Scientist: This site on Bacillus cereus 3-dehydroquinate dehydratase mixes arginines, glutamates and aromatic rings across loops and helices. How does an antibody Fv cover such a surface when every charge it buries has to give up water?

The target sequence is: MKKVLLVNGPNLNRLGVREVNVYGKGTLATLEADMKQEAETMGVELECFQSNHEGAIIDRIHEAEDIYEGIILNPGAFTHYSYAIRDAIASISIPVIEVHISNIHQRESFRHESVTAAVCAGQIVGFGFYGYKLALFALMEKLREA

The starting Fv is: VH: QVQLQESGPGLVKPSETLSLTCTVSGFSVSDSDLHWVRQAPGKGLEWLGVIDGGDETIYNTPFTSRLTISVDTSKNQFSLKLSSVTAADTAVYYCARLDDDGFSHWGQGTLVTVSS VL: EIVLTQSPDFQSVTPKEKVTITCRASQSVKNYLHWYQQKPDQSPKLLIKHASELQSGIPSRFSGSGSGTDFTLTINSLEAEDAATYYCQQTNHALLTFGQGTKLEIK

Backbone model:
Amino acid sequence: MKKVLLVNGPNLNRLGVREVNVYGKGTLATLEADMKQEAETMGVELECFQSNHEGAIIDRIHEAEDIYEGIILNPGAFTHYSYAIRDAIASISIPVIEVHISNIHQRESFRHESVTAAVCAGQIVGFGFYGYKLALFALMEKLREA
Amino acid sequence: QVQLQESGPGLVKPSETLSLTCTVSGFSVSDSDLHWVRQAPGKGLEWLGVIDGGDETIYNTPFTSRLTISVDTSKNQFSLKLSSVTAADTAVYYCARLDDDGFSHWGQGTLVTVSS
Amino acid sequence: EIVLTQSPDFQSVTPKEKVTITCRASQSVKNYLHWYQQKPDQSPKLLIKHASELQSGIPSRFSGSGSGTDFTLTINSLEAEDAATYYCQQTNHALLTFGQGTKLEIK
């Protein structure tokens, strides 16, 4: 059974805390549950990790190389300026798919550049929580081709 | 008409949490990149961080362990919390909206003094 | 981190003179360099976006130029109301930064 790690960066643990509940807005917990269910239907074991700390994310990426076949990563704010996370991704041999809930290219100029995307296997932006499912499908296809 | 207005206590004791709210009108907090900027007395402008409508935040490096920016869409507000404050955190705090790379709309600023 | 260094820190100027303020970035910020005016006890006021784009309601005596790392704000005929502190600011790189400021006073 293939194992995949889902990593969410800074402040993604606060999804849904804004009390936006009219249409069932997702939380981190509901995202993780939905993703684990999707992974089960594909015969994949998905583990989830979230941290607001750059070093914890780096350590978890390093550890993942020996445990998982791939990573789905939303680096949060670190997307735009963490060369340390970029270097961590570049140092491992398993594929990383970068995900963003919003379309970062429709935002202000400082959000357009991802310093991590160049070392990832791909990037998915602008599909909300569904982008994580798309990333899982993309990752499984990359692993099949190997 | 776009307006931003800061509110909160003007005096905070050392080691406690500074907490401010920015109330906005003329636009939805979910539609913009909303920033906090501060200015210590007699000093220049210092960018603290940003939150967008998707709850993604970016904090300036010195503040990553102490700063929380959040939104409340039901009240059309966004907020700043800065923990473990010292006298160095005494400043005028501004909320501002970034529009096509320019801070075209600012609150009037609120002075927060950190003193025992 | 992108450091923006303004020159001069302070200048005492005579009305109707041409004033030039420079801003140098530690790395290229392309044209994502913006200028603000701040008078005492007031919020900053956006003057120029994207190095040279004069904002609505700003007098035409203000102009901006430059790209990459070297930028200039020019006031072509200084008026008394222009006594203020001026800041450059960049949005090309995350962790937005301001220059240290240039204070203009009227002689």

Colleague: We can follow substitutions, judging each design against the best so far, called the reference. All structures and binding outcomes here come from a structure prediction model, and none from an assay. Numbering runs sequentially along each chain, without an antibody numbering scheme.

Scientist: What does heavy-chain D52G + light-chain N92S do?

Colleague: It ranks slightly better and becomes the reference. The start cannot be placed reliably on the target, so there are no old contacts to compare. Now heavy-chain Gly52, in CDR-H2, hydrogen-bonds through its backbone to target Arg18, while light-chain Ser92, in CDR-L3, grazes target Ser109 and Phe110. Either substitution could be responsible.

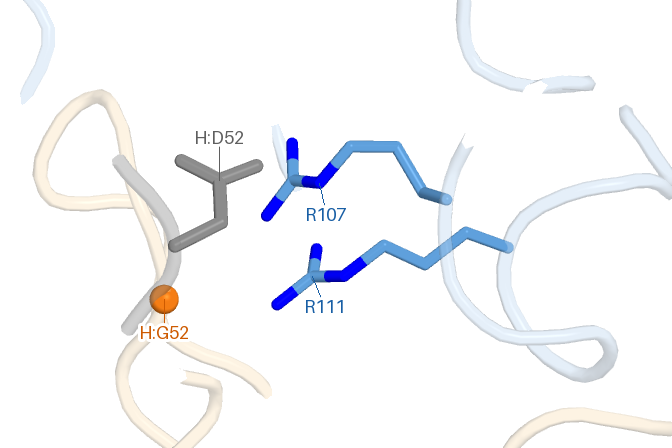
Heavy-chain D52G near target Arg107 and Arg111, with the old side chain gray, the new residue orange and the target blue. Here and below, any dashes link polar atoms that lie close in one sampled model; the description keeps to bonds found in a majority of the models.

Scientist: And light-chain H93K, next door in CDR-L3?

Colleague: Predicted binding is about the same, so the reference stays. Light-chain His93 only brushes target Phe110 and Glu113, whereas lysine forms a salt bridge with that glutamate. Elsewhere, heavy-chain Val50 stops packing against target Phe110, and heavy-chain Asp33 nears the like-charged target Glu19. Gains and losses may cancel.

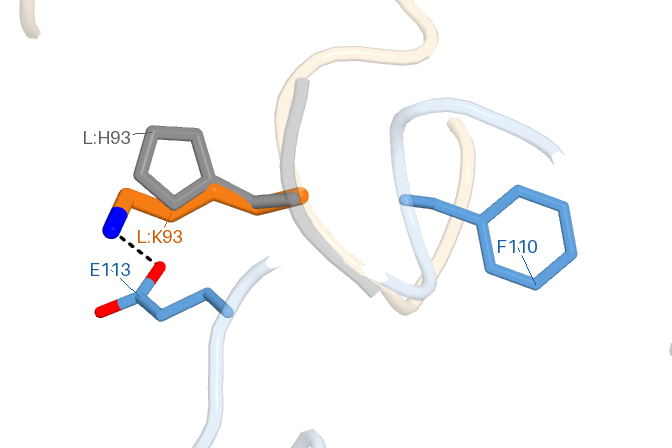
Light-chain H93K beside target Phe110 and Glu113.

Scientist: What about heavy-chain D33E, in CDR-H1?

Colleague: It outperforms the reference in silico and is carried forward. The aspartate already forms salt bridges with target Arg107 and Arg111. Glutamate keeps both and also packs against target Glu108 and Arg111. Its extra methylene probably lets the same charge sit more snugly.

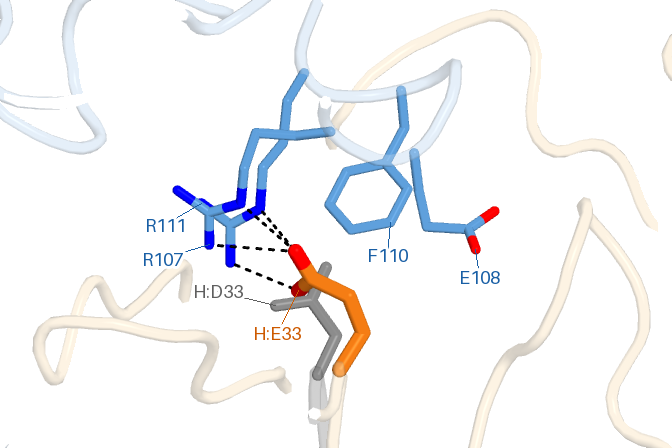
Heavy-chain D33E among target Arg107, Glu108, Phe110 and Arg111.

Scientist: How does heavy-chain G53P fare in CDR-H2?

Colleague: It comes out behind in the prediction and is set aside. Proline keeps glycine's backbone hydrogen bond to target Arg107, adds one to target Tyr23 and rests against target Val22. However, heavy-chain Thr57 loses its bond to target Asn11, and packing against target Ala77 and Tyr81 is reduced. With these neighbors, a stiffer loop may disturb more than it gains.

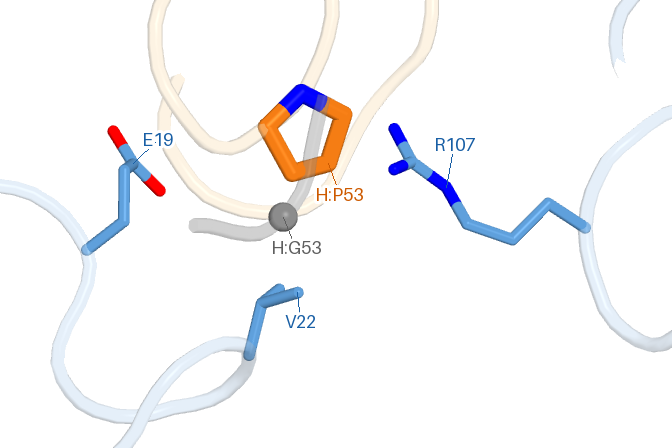
Heavy-chain G53P with target Glu19, Val22 and Arg107.

Scientist: What does light-chain H93K do now that heavy-chain Glu33 is present?

Colleague: Here it is predicted to be harmful, and the reference stands. Lysine again replaces histidine's faint contacts with a salt bridge to target Glu113, and heavy-chain Val29 and Ser30 gain backbone bonds to target Arg18. These contacts do not explain the decline.

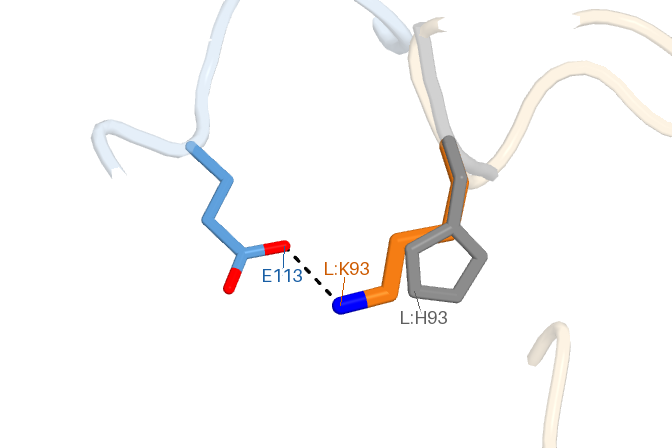
Light-chain H93K beside target Glu113.

Scientist: And heavy-chain D99N + light-chain T91R, in the two CDR3 loops?

Colleague: That design ranks far worse and is dropped, with no reliable placement on the target. In the reference, heavy-chain Asp99 lies near the like-charged target Glu108, and light-chain Thr91 shares a backbone-to-backbone hydrogen bond with target Phe110. A bulky arginine might disrupt that close approach, but neither substitution is tested alone.

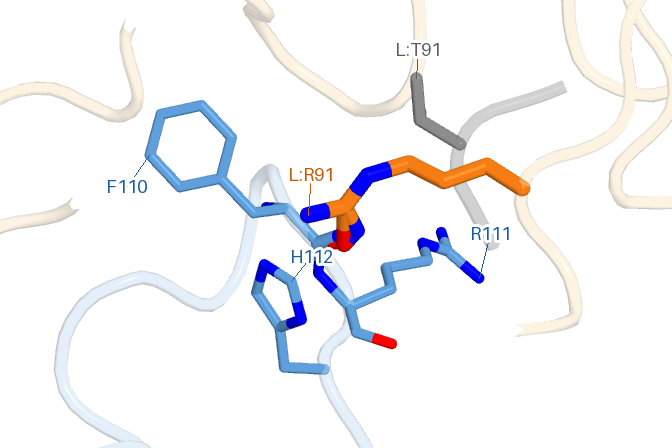
Light-chain T91R with target Phe110, Arg111 and His112.

Scientist: What happens with heavy-chain G53P + G54E + L98M and light-chain H93K?

Colleague: Predicted binding is stronger, and this becomes the reference. Heavy-chain Pro53 makes its backbone bond to target Arg18 rather than Arg107. Heavy-chain Glu54 skims target Asn11, Ile101, Ser102 and Arg107, where glycine skims target Glu19. In CDR-H3, Met98 packs against target Glu108 and Phe110 as leucine does, and light-chain Lys93 both packs and pairs with target Glu113. Heavy-chain Asp55 also gains contacts with target Asn11.

The proline and lysine each underperform alone, so context seems to matter, though no single substitution can take the credit.

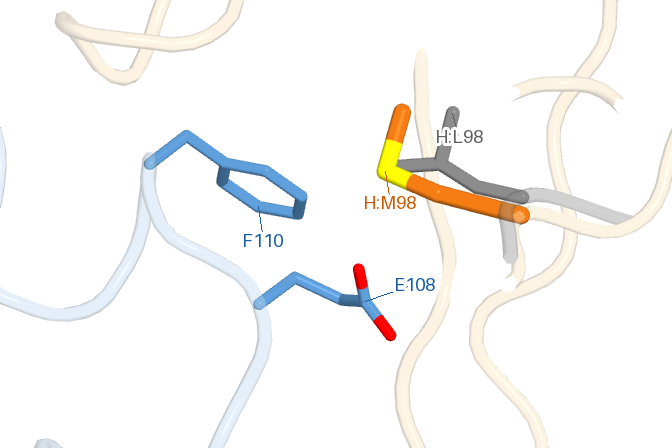
Heavy-chain L98M beside target Glu108 and Phe110.

Scientist: How about heavy-chain D99R + F103Y with light-chain E53T + S92N?

Colleague: The set is predicted to be harmless but no help, so it is not kept. Before and after, heavy-chain position 99 hardly reaches target Glu108, light-chain position 92 grazes target Ser109 and Phe110, and the other two make no lasting contact. Such marginal roles may explain why even a charge reversal is tolerated.

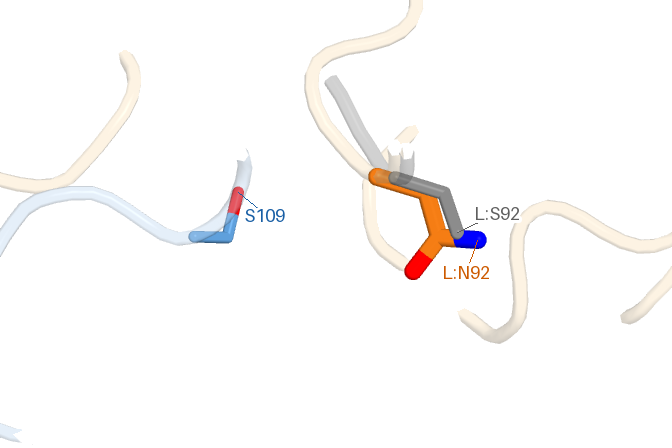
Light-chain S92N near target Ser109.

Scientist: What does heavy-chain E56D do in CDR-H2?

Colleague: It comes out ahead in the prediction and is adopted. Glutamate has a salt bridge to target Arg107 and a backbone bond to target Arg111. Aspartate keeps these and adds packing and a salt bridge with Arg111. Heavy-chain Glu54 also gains a hydrogen bond to target Ser102 and a salt bridge to target Arg107. The shorter acid apparently seats the loop better.

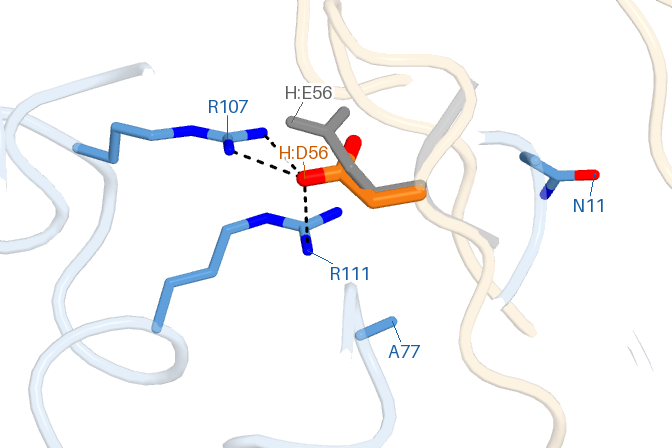
Heavy-chain E56D among target Asn11, Ala77, Arg107 and Arg111.

Scientist: And heavy-chain P53E + D55G + D56E with light-chain T91N?

Colleague: It underperforms by a wide margin in silico and is discarded. Heavy-chain Asp55 forms salt bridges with target Arg14 and Arg18, while glycine retains only the backbone bond to target Asn11. D56E reverses a favorable substitution. Heavy-chain Glu53 keeps the bond to target Arg18, but light-chain Asn91 loses threonine's bonds to target Ser109. Any of these losses could contribute.

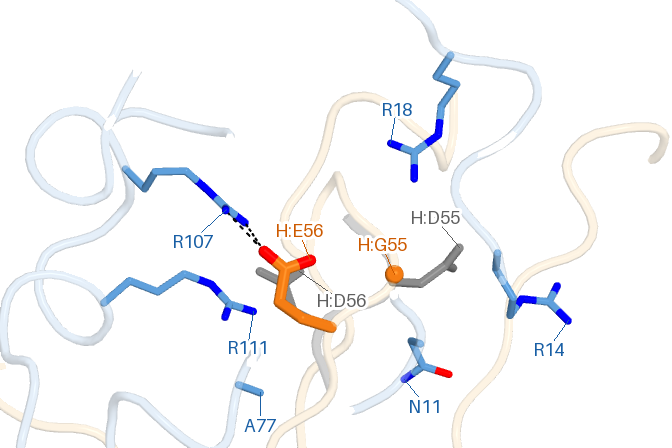
Heavy-chain D55G + D56E with target Asn11, Arg14, Arg18, Ala77, Arg107 and Arg111.

Scientist: What about heavy-chain D55W + light-chain A94M?

Colleague: Predicted binding is much weaker, so the reference holds. Tryptophan lies against target Asn11, Arg14, Val17 and Arg18, but cannot make aspartate's salt bridges. Light-chain Met94 contacts target Phe110, where alanine contacts target His80. Extra packing seems a poor trade for charge pairing, although the methionine may share the blame.

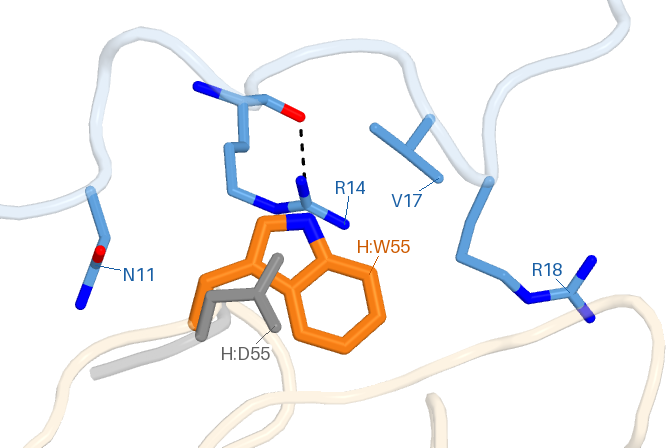
Heavy-chain D55W among target Asn11, Arg14, Val17 and Arg18.

Scientist: How does heavy-chain G52D + P53G + E54D + D55G fare?

Colleague: It falls far behind in the prediction and is not kept. Heavy-chain Asp52 gains salt bridges to target Arg107 and Arg111, but it and Gly53 lack the old backbone bonds to target Arg18. Heavy-chain positions 54 and 56 lose their bridges to target Arg107, and position 55 loses both of its own. The loop is just as acidic, which suggests that the placement of its charges matters.

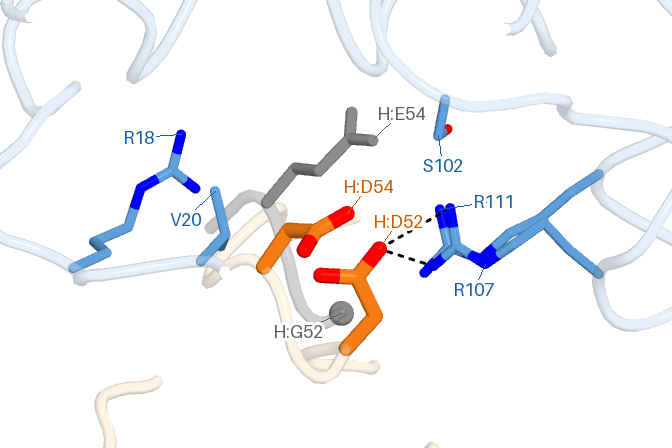
Heavy-chain G52D + E54D with target Arg18, Val20, Ser102, Arg107 and Arg111.

Scientist: And heavy-chain G52Y alone?

Colleague: It is predicted to be very harmful, so glycine stays. Glycine's backbone bonds to target Arg18, whereas with tyrosine no dependable complex emerges. The ring may not fit, or the loop may need a backbone shape that glycine adopts more easily.

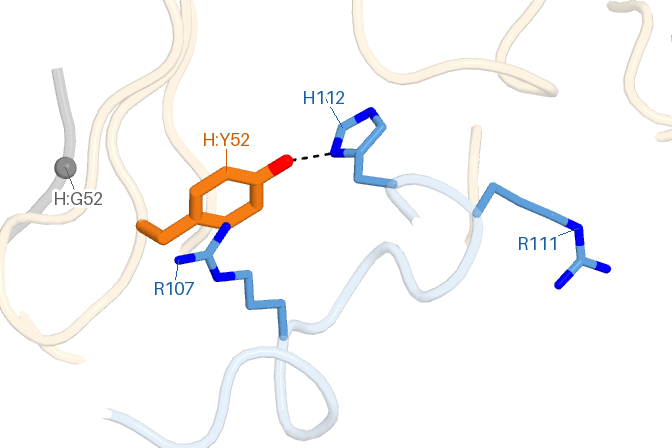
Heavy-chain G52Y near target Arg107, Arg111 and His112.

Scientist: What comes of heavy-chain H35I + I51L + G52Q + D99R?

Colleague: This ranks far worse, leaving the reference in place. Heavy-chain His35, in CDR-H1, packs against target Phe110, a contact isoleucine loses. Heavy-chain Gln52 leans on target Arg107 instead of bonding to target Arg18, and heavy-chain Glu54 loses its links to target Ser102 and Arg107. Heavy-chain positions 51 and 99 make little or no contact either way, so the other two substitutions are the likelier causes.

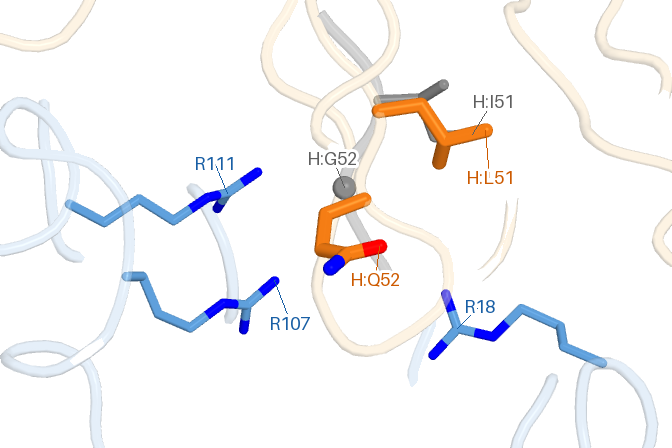
Heavy-chain I51L + G52Q with target Arg18, Arg107 and Arg111.

Scientist: And heavy-chain H35M + V50W + D56W + I58E?

Colleague: It underperforms badly in silico, has no trustworthy docked position and is dropped. In the reference, heavy-chain His35, Val50 and Ile58 all pack against target Phe110, while heavy-chain Asp56 pairs with target Arg107 and Arg111. Bulk and charge around that ring, together with the lost acid, plausibly upset both patches.

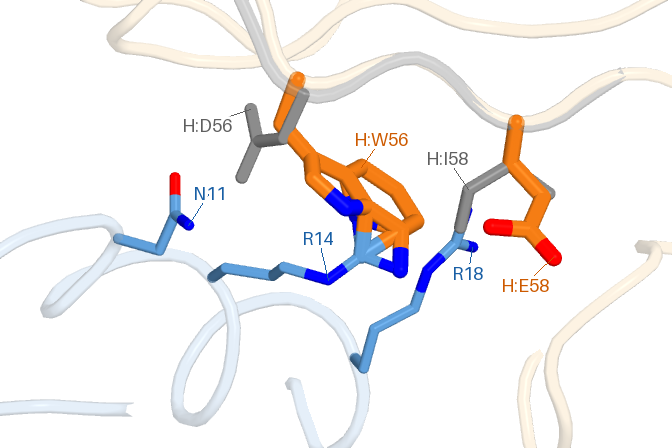
Heavy-chain D56W + I58E with target Asn11, Arg14 and Arg18, the old binder overlaid on the new pose.

Scientist: Which design is best overall?

Colleague: The reference established by heavy-chain E56D. It carries heavy-chain D33E + D52G + G53P + G54E + E56D + L98M and light-chain N92S + H93K. It ranks far better than the start, and its interface is predicted with moderate confidence.

Its sequence is: VH: QVQLQESGPGLVKPSETLSLTCTVSGFSVSDSELHWVRQAPGKGLEWLGVIGPEDDTIYNTPFTSRLTISVDTSKNQFSLKLSSVTAADTAVYYCARMDDDGFSHWGQGTLVTVSS VL: EIVLTQSPDFQSVTPKEKVTITCRASQSVKNYLHWYQQKPDQSPKLLIKHASELQSGIPSRFSGSGSGTDFTLTINSLEAEDAATYYCQQTSKALLTFGQGTKLEIK

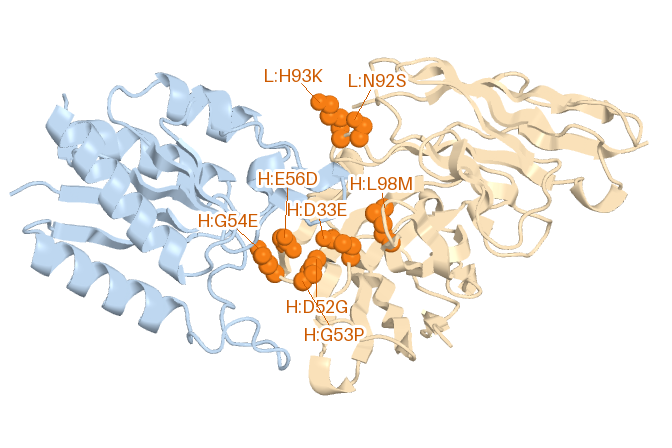
The final complex, with the target pale blue, the binder pale orange and side chains that differ from the start as orange spheres.

Scientist: So what does this target want from a binder?

Colleague: The predictions favor precisely placed acids facing its arginines. Heavy-chain Glu33 and Asp56 pair with target Arg107 and Arg111, heavy-chain Glu54 with target Arg107, and heavy-chain Asp55 with target Arg14 and Arg18. Single substitutions favor the longer acid at 33, the shorter at 56, and glycine over tyrosine at 52.

They also favor enclosing target Phe110 with uncharged side chains of moderate size: heavy-chain His35, Val50, Ile58 and Met98, and light-chain Leu96. Light-chain Thr91 adds hydrogen bonds to target Ser109 and Phe110.

They argue against enlarging heavy-chain Gly52, removing or shuffling the CDR-H2 acids, and putting bulk or charge around target Phe110, though much of that evidence comes from combined substitutions. Avoid relying on an added salt bridge alone, since the one from light-chain Lys93 brings no predicted gain by itself.